Nanobody mutations against a DUF6924 domain-containing protein

The target is a DUF6924 domain-containing protein from Kitasatospora.

Target sequence: MVRADFADPAAWRRLCEVMATPTGEGFLPVVVPVDDPAFDGLTVTDLTPRLPPHYSHPLLVVADRSTLADPELPLLAAYLRDPATPTVRVAAAALWSIENNLSIANLDFVDFVRSAGPDGVFRGF

Starting nanobody, numbered sequentially along the chain: QVQLQESGGGSVQAGGSLKLSCAASGRTFVILVFGWFRQAPGQDREFVATIFFSGTALYADSVKGRFTISRDNAKNTGYLQMNSLKPEDTAVYYCAAGFGGRPTLEESYKYWGQGTQVTVSS

Predicted starting complex, target first:
Amino acid sequence: MVRADFADPAAWRRLCEVMATPTGEGFLPVVVPVDDPAFDGLTVTDLTPRLPPHYSHPLLVVADRSTLADPELPLLAAYLRDPATPTVRVAAAALWSIENNLSIANLDFVDFVRSAGPDGVFRGF
Amino acid sequence: QVQLQESGGGSVQAGGSLKLSCAASGRTFVILVFGWFRQAPGQDREFVATIFFSGTALYADSVKGRFTISRDNAKNTGYLQMNSLKPEDTAVYYCAAGFGGRPTLEESYKYWGQGTQVTVSS
Repeated sequence: MVRADFADPAAWRRLCEVMATPTGEGFLPVVVPVDDPAFDGLTVTDLTPRLPPHYSHPLLVVADRSTLADPELPLLAAYLRDPATPTVRVAAAALWSIENNLSIANLDFVDFVRSAGPDGVFRGF
Repeated sequence: QVQLQESGGGSVQAGGSLKLSCAASGRTFVILVFGWFRQAPGQDREFVATIFFSGTALYADSVKGRFTISRDNAKNTGYLQMNSLKPEDTAVYYCAAGFGGRPTLEESYKYWGQGTQVTVSS
């Protein structure tokens, strides 16, 4: 999860708190927040070449201005295994559902794109 | 790319207090989970406490009510306040940092400190 907007430190901190909210069983989904000011204002296209050489996760997740300006913290999710697939906005609370369903090959990324609400935000099924 | 620097260990009499600190360097990553583990001589390393970035904390039963874990998110630093110390608390205390998983398990932590000795004399 890459920080791409640095205008609101409190919103970024709130996003990290949401990501660090364990399940009722004390399990925390694995998310790596990257807080590097060099990424301010960068897009998915700008960030993709900067991924570590052995980055194997199918998703790039970006916290941009639209993410941090909205109470639902809608993250920008990009599917790295097929760049022609559209990006989707994902409410921060729903990110776990995407990672879980992709990791077990239960759904394709396009299923989340189709399940987004009228505003383009996926909140779950 | 994250380095953990532990401090605050030492010797104390039973009933005394110590505060351990764990400073994470390398501000590119936000540490979502700080954990403390300890290892007494001849024993396996055991879970002591964990704190999430949200402020939620978990404790081993043996330290509940005596130890308090905290963190300063702005400084990327974790703390362990140890009160009412007992000789059984004598161990090397390890700070650990991670991004998720099951916080009572060592495998959930990617980065580890070198350990700091805590000695509680009767």

All structures and binding effects here are computed estimates that await experimental confirmation.

Mutant 1. Relative to the running best, initially the starting nanobody, F52I is predicted to bind worse. Binder Phe52, in CDR2, rests against Pro22 and Leu28 in a target loop. The mutant cannot be placed reliably, so its contacts are unknown. Isoleucine is also hydrophobic, which suggests that the ring's reach or flat shape matters.

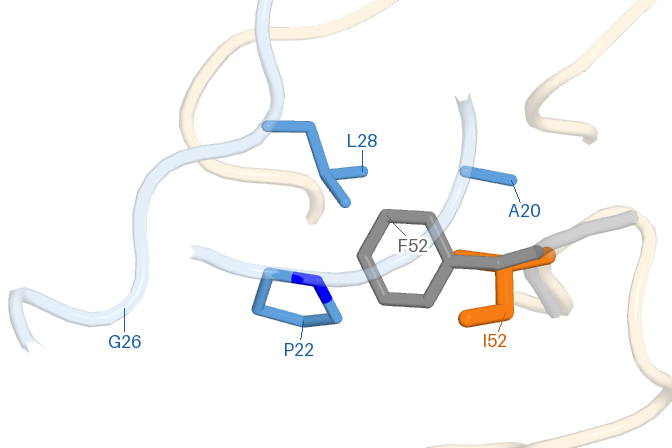
F52I, with the old side chain in gray, the new one in orange, and target Ala20, Pro22, Gly26 and Leu28 in blue. Each close-up shows one of several predicted models, with close polar atoms joined by dashes; the text goes by what most predictions agree on, which may be fewer bonds.

Mutant 2. With F53Y and S54K present, the binder's predicted hold loosens sharply. In CDR2, Phe53 lies along target helix residues Arg13, Cys16 and Glu17, while Ser54 hydrogen-bonds to the backbone of target Ala20. No dependable pose emerges. The added hydroxyl or the long lysine could crowd the helix, but their effects cannot be separated.

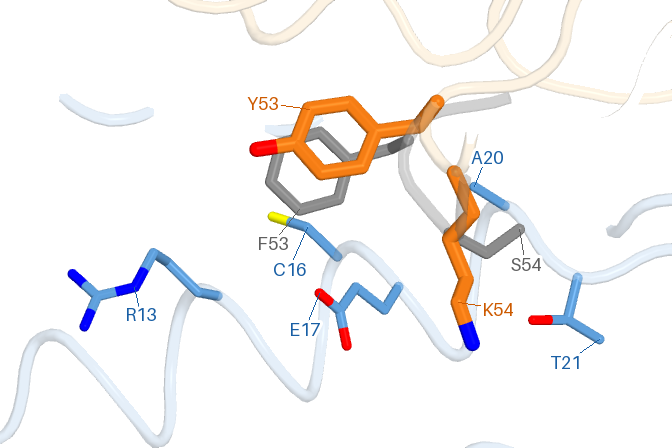
F53Y and S54K beside target Arg13, Cys16, Glu17, Ala20 and Thr21.

Mutant 3. For R102S, predicted binding improves over the running best. This CDR3 position only grazes target Phe27, whether it holds arginine or serine, so the contacts do not explain the gain. A small, neutral residue may be easier to accommodate here. R102S is carried forward.

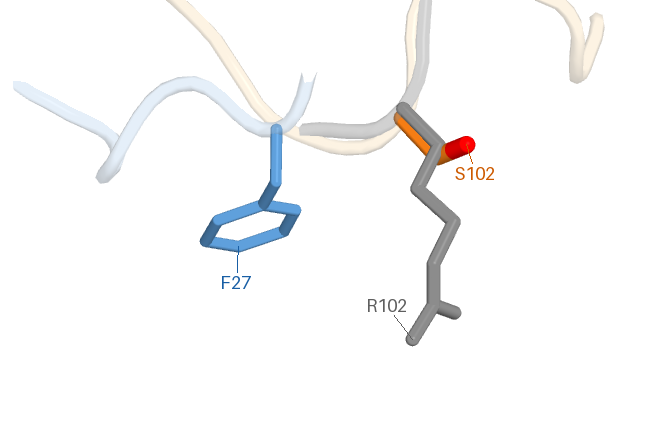
R102S beside target Phe27.

Mutant 4. The F52T mutant is expected to bind the target far worse. In the running best, binder Phe52 reaches target Ala20 as well as Pro22 and Leu28. The mutant's position is uncertain, but a short, polar threonine plausibly leaves this nonpolar patch uncovered.

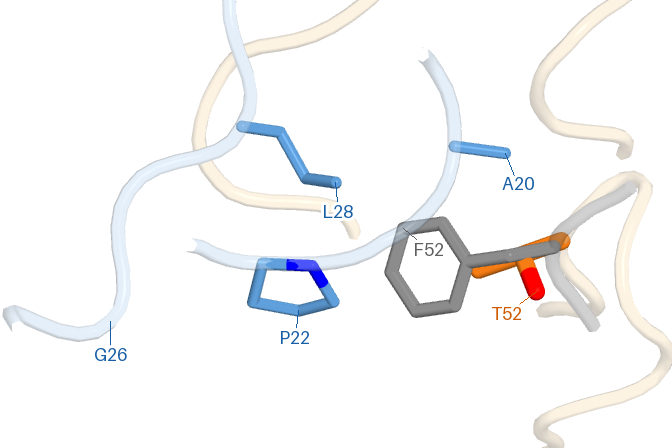
F52T with target Ala20, Pro22, Gly26 and Leu28.

Mutant 5. The computed outcome for T28S, against the running best, is a large loss. Binder Thr28, in CDR1, forms a backbone hydrogen bond with target Asp35 and leans on Asp36. The mutant yields no trustworthy pose. Serine could make the same backbone bond, so the missing methyl group may matter for packing or for keeping the backbone extended.

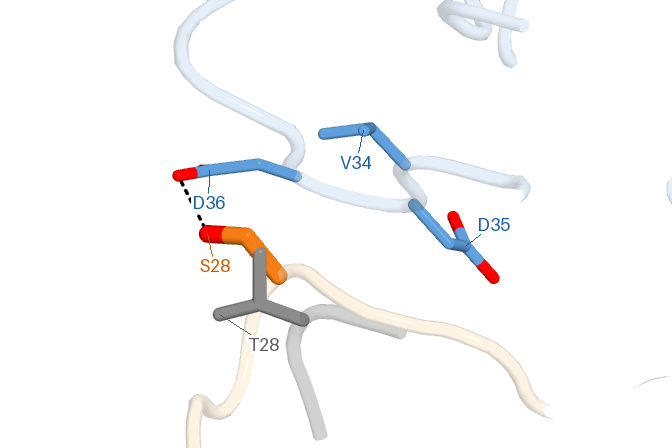
T28S near target Val34, Asp35 and Asp36.

Mutant 6. Relative to the running best, F52T combined with A57T is predicted to bind worse. Binder Thr52 touches target Ala20 and hydrogen-bonds to its backbone, but lacks the ring's contacts with Pro22 and Leu28. Neighbouring CDR2 position 57 makes no lasting target contact with either side chain. Binder Ser54 gains contact with target Glu17, and binder Phe99 with target Val31, apparently without making up for the lost ring.

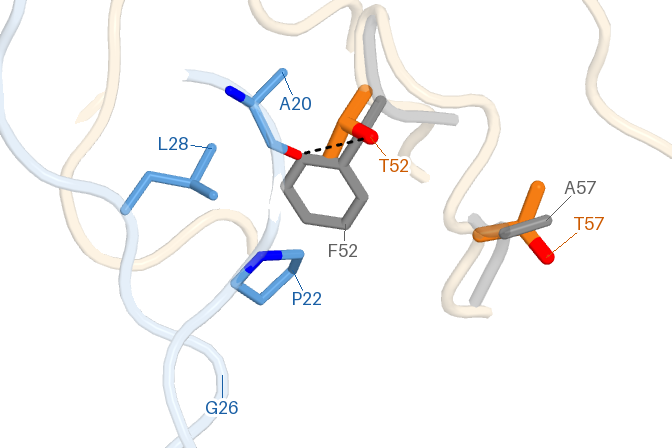
F52T and A57T, with target Ala20, Pro22, Gly26 and Leu28.

Mutant 7. When F29L and L58F are both present, the predicted hold tightens. In CDR1, Phe29 sits against target Val32 and Val34, whereas Leu29 only brushes these and Pro33. In CDR2, Leu58 scarcely reaches target Gly26, whereas Phe58 settles against it. Glycine leaves its backbone exposed, which may suit a flat ring, although neither mutation is tested alone. Both are carried forward.

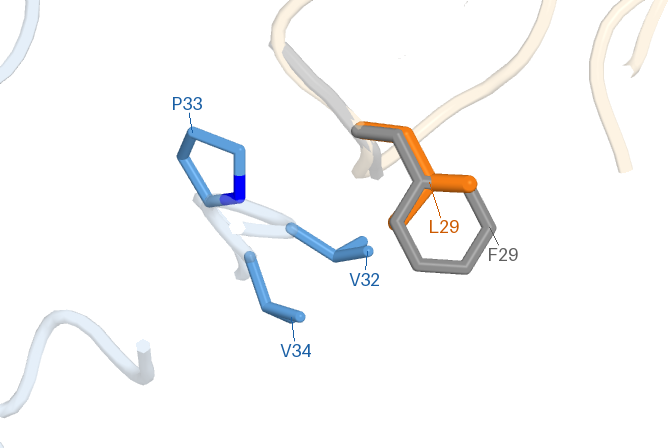
F29L beside target Val32, Pro33 and Val34.

Mutant 8. For F52T on this updated background, predicted binding deteriorates. Binder Thr52 again touches and hydrogen-bonds to target Ala20 while giving up Pro22 and Leu28. Binder Leu29 gains contact with target Val32, but binder Phe58 leaves target Gly26, suggesting that Phe52 also helps seat the rest of CDR2.

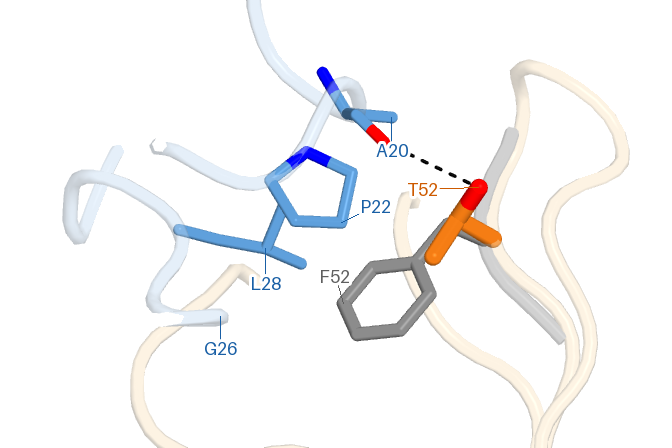
F52T among target Ala20, Pro22, Gly26 and Leu28.

Mutant 9. The mutant carrying F99N and S102A is expected to bind far worse. In CDR3, Phe99 makes a backbone hydrogen bond with target Val31 and covers Val32 and Pro33, while Ser102 only skims target Phe27. The mutant has no reliable placement. Putting a polar amide on that hydrophobic surface is the likelier cause, though S102A may contribute.

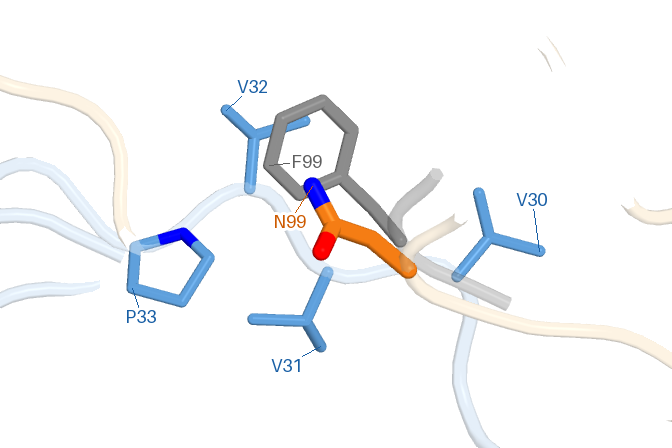
F99N with target Val30, Val31, Val32 and Pro33.

Mutant 10. The computed outcome for T56I, against the running best, is a gain. This CDR2 position contacts target Pro22 both before and after the mutation. Isoleucine keeps threonine's branched shape but replaces the hydroxyl with hydrocarbon, which probably suits the nonpolar proline ring better. T56I is carried forward.

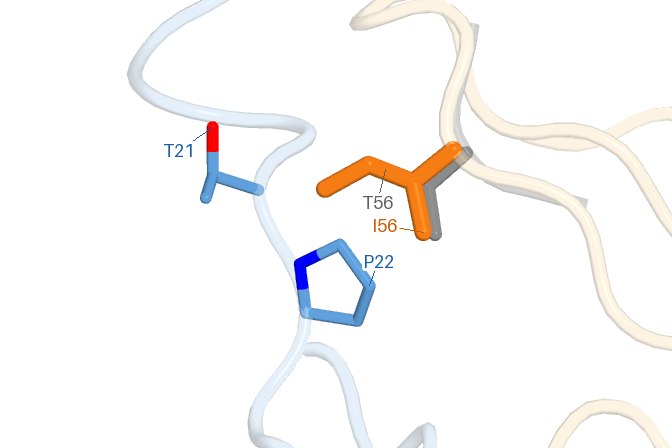
T56I beside target Thr21 and Pro22.

Mutant 11. Relative to the running best, which now includes Ile56, F52T is predicted to bind much worse. Binder Thr52 again keeps only target Ala20, with a hydrogen bond to its backbone. Binder Phe58 and Pro103 both lose target Gly26, while binder Leu29 gains target Val32 and Val34 and binder Leu32 gains target Met19. The binder appears to shift toward its CDR1 side, without recovering what the ring provides.

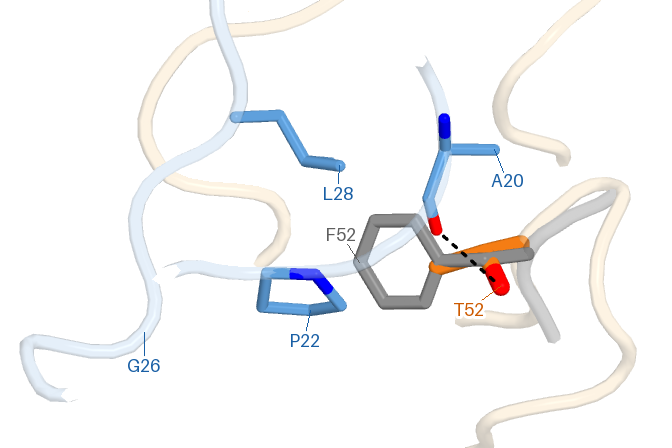
F52T near target Ala20, Pro22, Gly26 and Leu28.

Mutant 12. With P103I present, the predicted hold stays about the same. Binder Pro103, in CDR3, lies against target Gly26. Isoleucine keeps this contact and, having the backbone NH that proline lacks, adds a backbone hydrogen bond to Gly26. Binder Phe58 also gains target Pro22 and Gly24. Lost loop rigidity may offset these additions, and the running best retains Pro103.

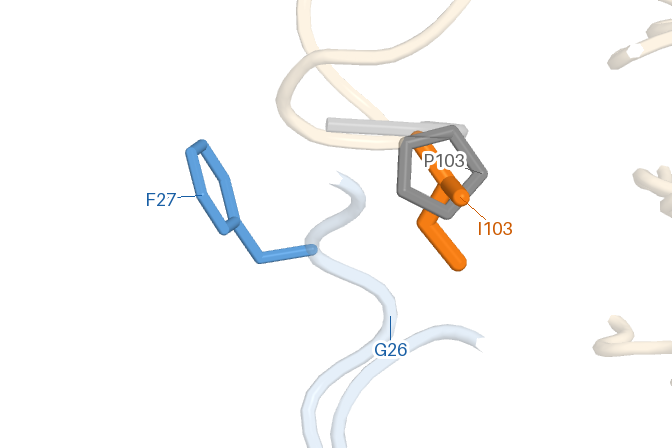
P103I beside target Gly26 and Phe27.

Mutant 13. For F99P, predicted binding falls far below that of the running best. Binder Phe99 supplies both a backbone hydrogen bond to target Val31 and a ring over Val32 and Pro33. The mutant's pose cannot be resolved with confidence. Proline removes the aromatic ring, cannot donate a backbone hydrogen bond and restricts the loop, any of which could be responsible.

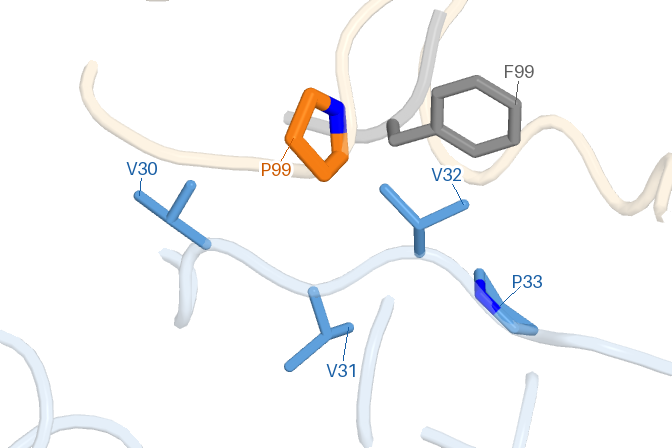
F99P with target Val30, Val31, Val32 and Pro33.

Mutant 14. The S102D mutant is expected to bind far worse. Binder Asp102 makes fuller contact with target Phe27 than serine does, but binder Phe58 and Pro103 both lose target Gly26. A carboxylate is a poor partner for an aromatic face and may disturb the neighbouring contacts. Serine is predicted to outperform arginine too, consistent with a preference for a small, uncharged residue.

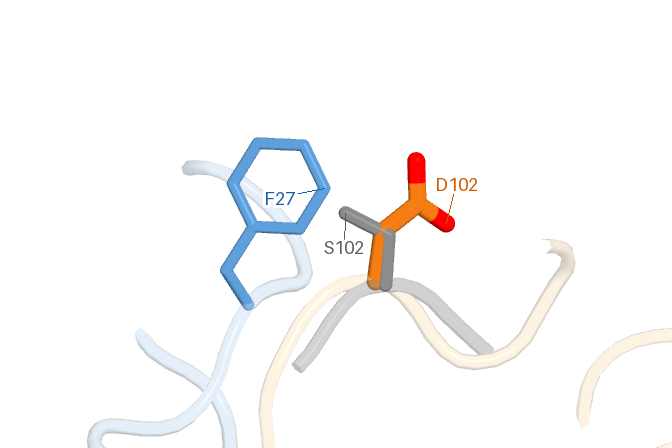
S102D beside target Phe27.

Mutant 15. The computed outcome for S54D, against the running best, is a large loss. Binder Ser54 touches target Glu17 and hydrogen-bonds to the backbone of Ala20. No credible pose is found for the mutant. Aspartate cannot replace the hydroxyl as a donor and may repel Glu17. The earlier lysine-containing mutant also fares poorly, so size could matter as well as charge.

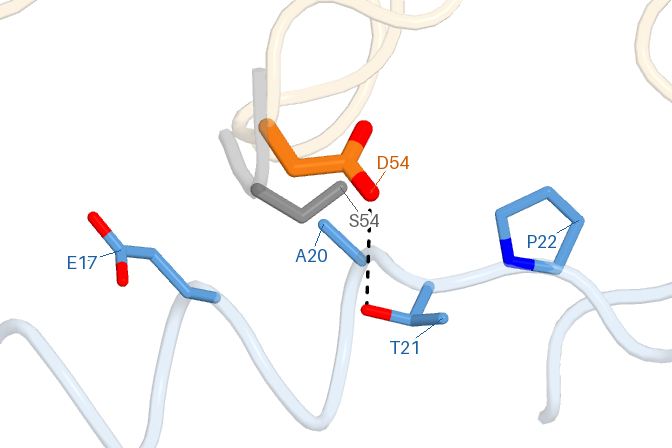
S54D near target Glu17, Ala20, Thr21 and Pro22.

Mutant 16. Relative to the running best, F53L together with G100K is predicted to bind much worse. Binder Phe53 spans target Arg13, Cys16 and Glu17, while Gly100 in CDR3 passes lightly over target Leu28, Pro29 and Val30. The mutant's placement is unreliable. Leucine may cover the helix less well, or lysine may not fit where glycine sits, and the pair does not distinguish these explanations.

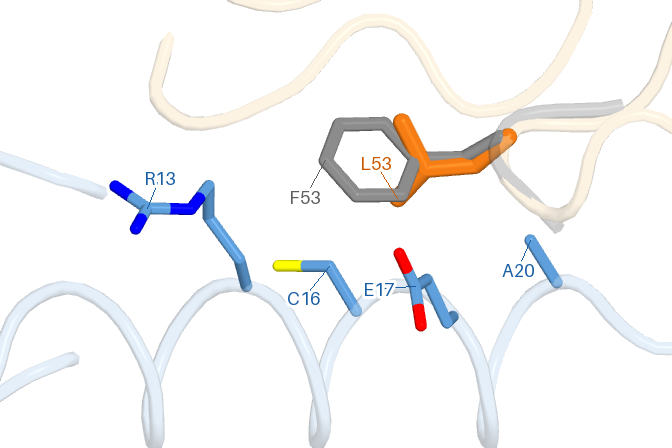
F53L, with the mutant laid onto the earlier design's pose, beside target Arg13, Cys16, Glu17 and Ala20.

The best design overall is mutant 10, which carries F29L, T56I, L58F and R102S. It is predicted to bind far better than the starting nanobody, and its modelled interface is moderately confident.

Final sequence: QVQLQESGGGSVQAGGSLKLSCAASGRTLVILVFGWFRQAPGQDREFVATIFFSGIAFYADSVKGRFTISRDNAKNTGYLQMNSLKPEDTAVYYCAAGFGGSPTLEESYKYWGQGTQVTVSS

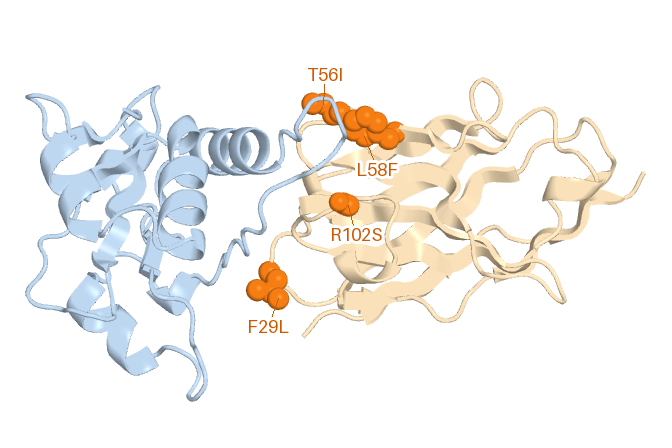
The whole final complex, with the target in pale blue, the binder in pale orange and side chains that differ from the start as orange spheres.

The predictions favor a binder that pairs with the target's loop backbone and covers the nonpolar surfaces beside it. Binder Thr28, Val30, Phe99 and Gly101 make backbone hydrogen bonds to target Asp35, Pro33, Val31 and Leu28, respectively. Binder Val30 and Leu32, neither varied here, add hydrophobic contact between the target's helix and loop.

The favored binder side chains are phenylalanine at 52, over target Ala20, Pro22 and Leu28, and at 99, over Val32 and Pro33. Position 56 prefers nonpolar isoleucine against target Pro22, position 28 prefers threonine to serine, and small, neutral serine suits 54 and 102. Phe53 on the target helix, and Phe58 alongside Leu29, are supported only by paired mutations. Position 103 accepts proline or isoleucine.

The predictions argue against smaller side chains at binder position 52, proline at 99, aspartate at 54 or 102, and trading the ring at 52 for a hydrogen bond.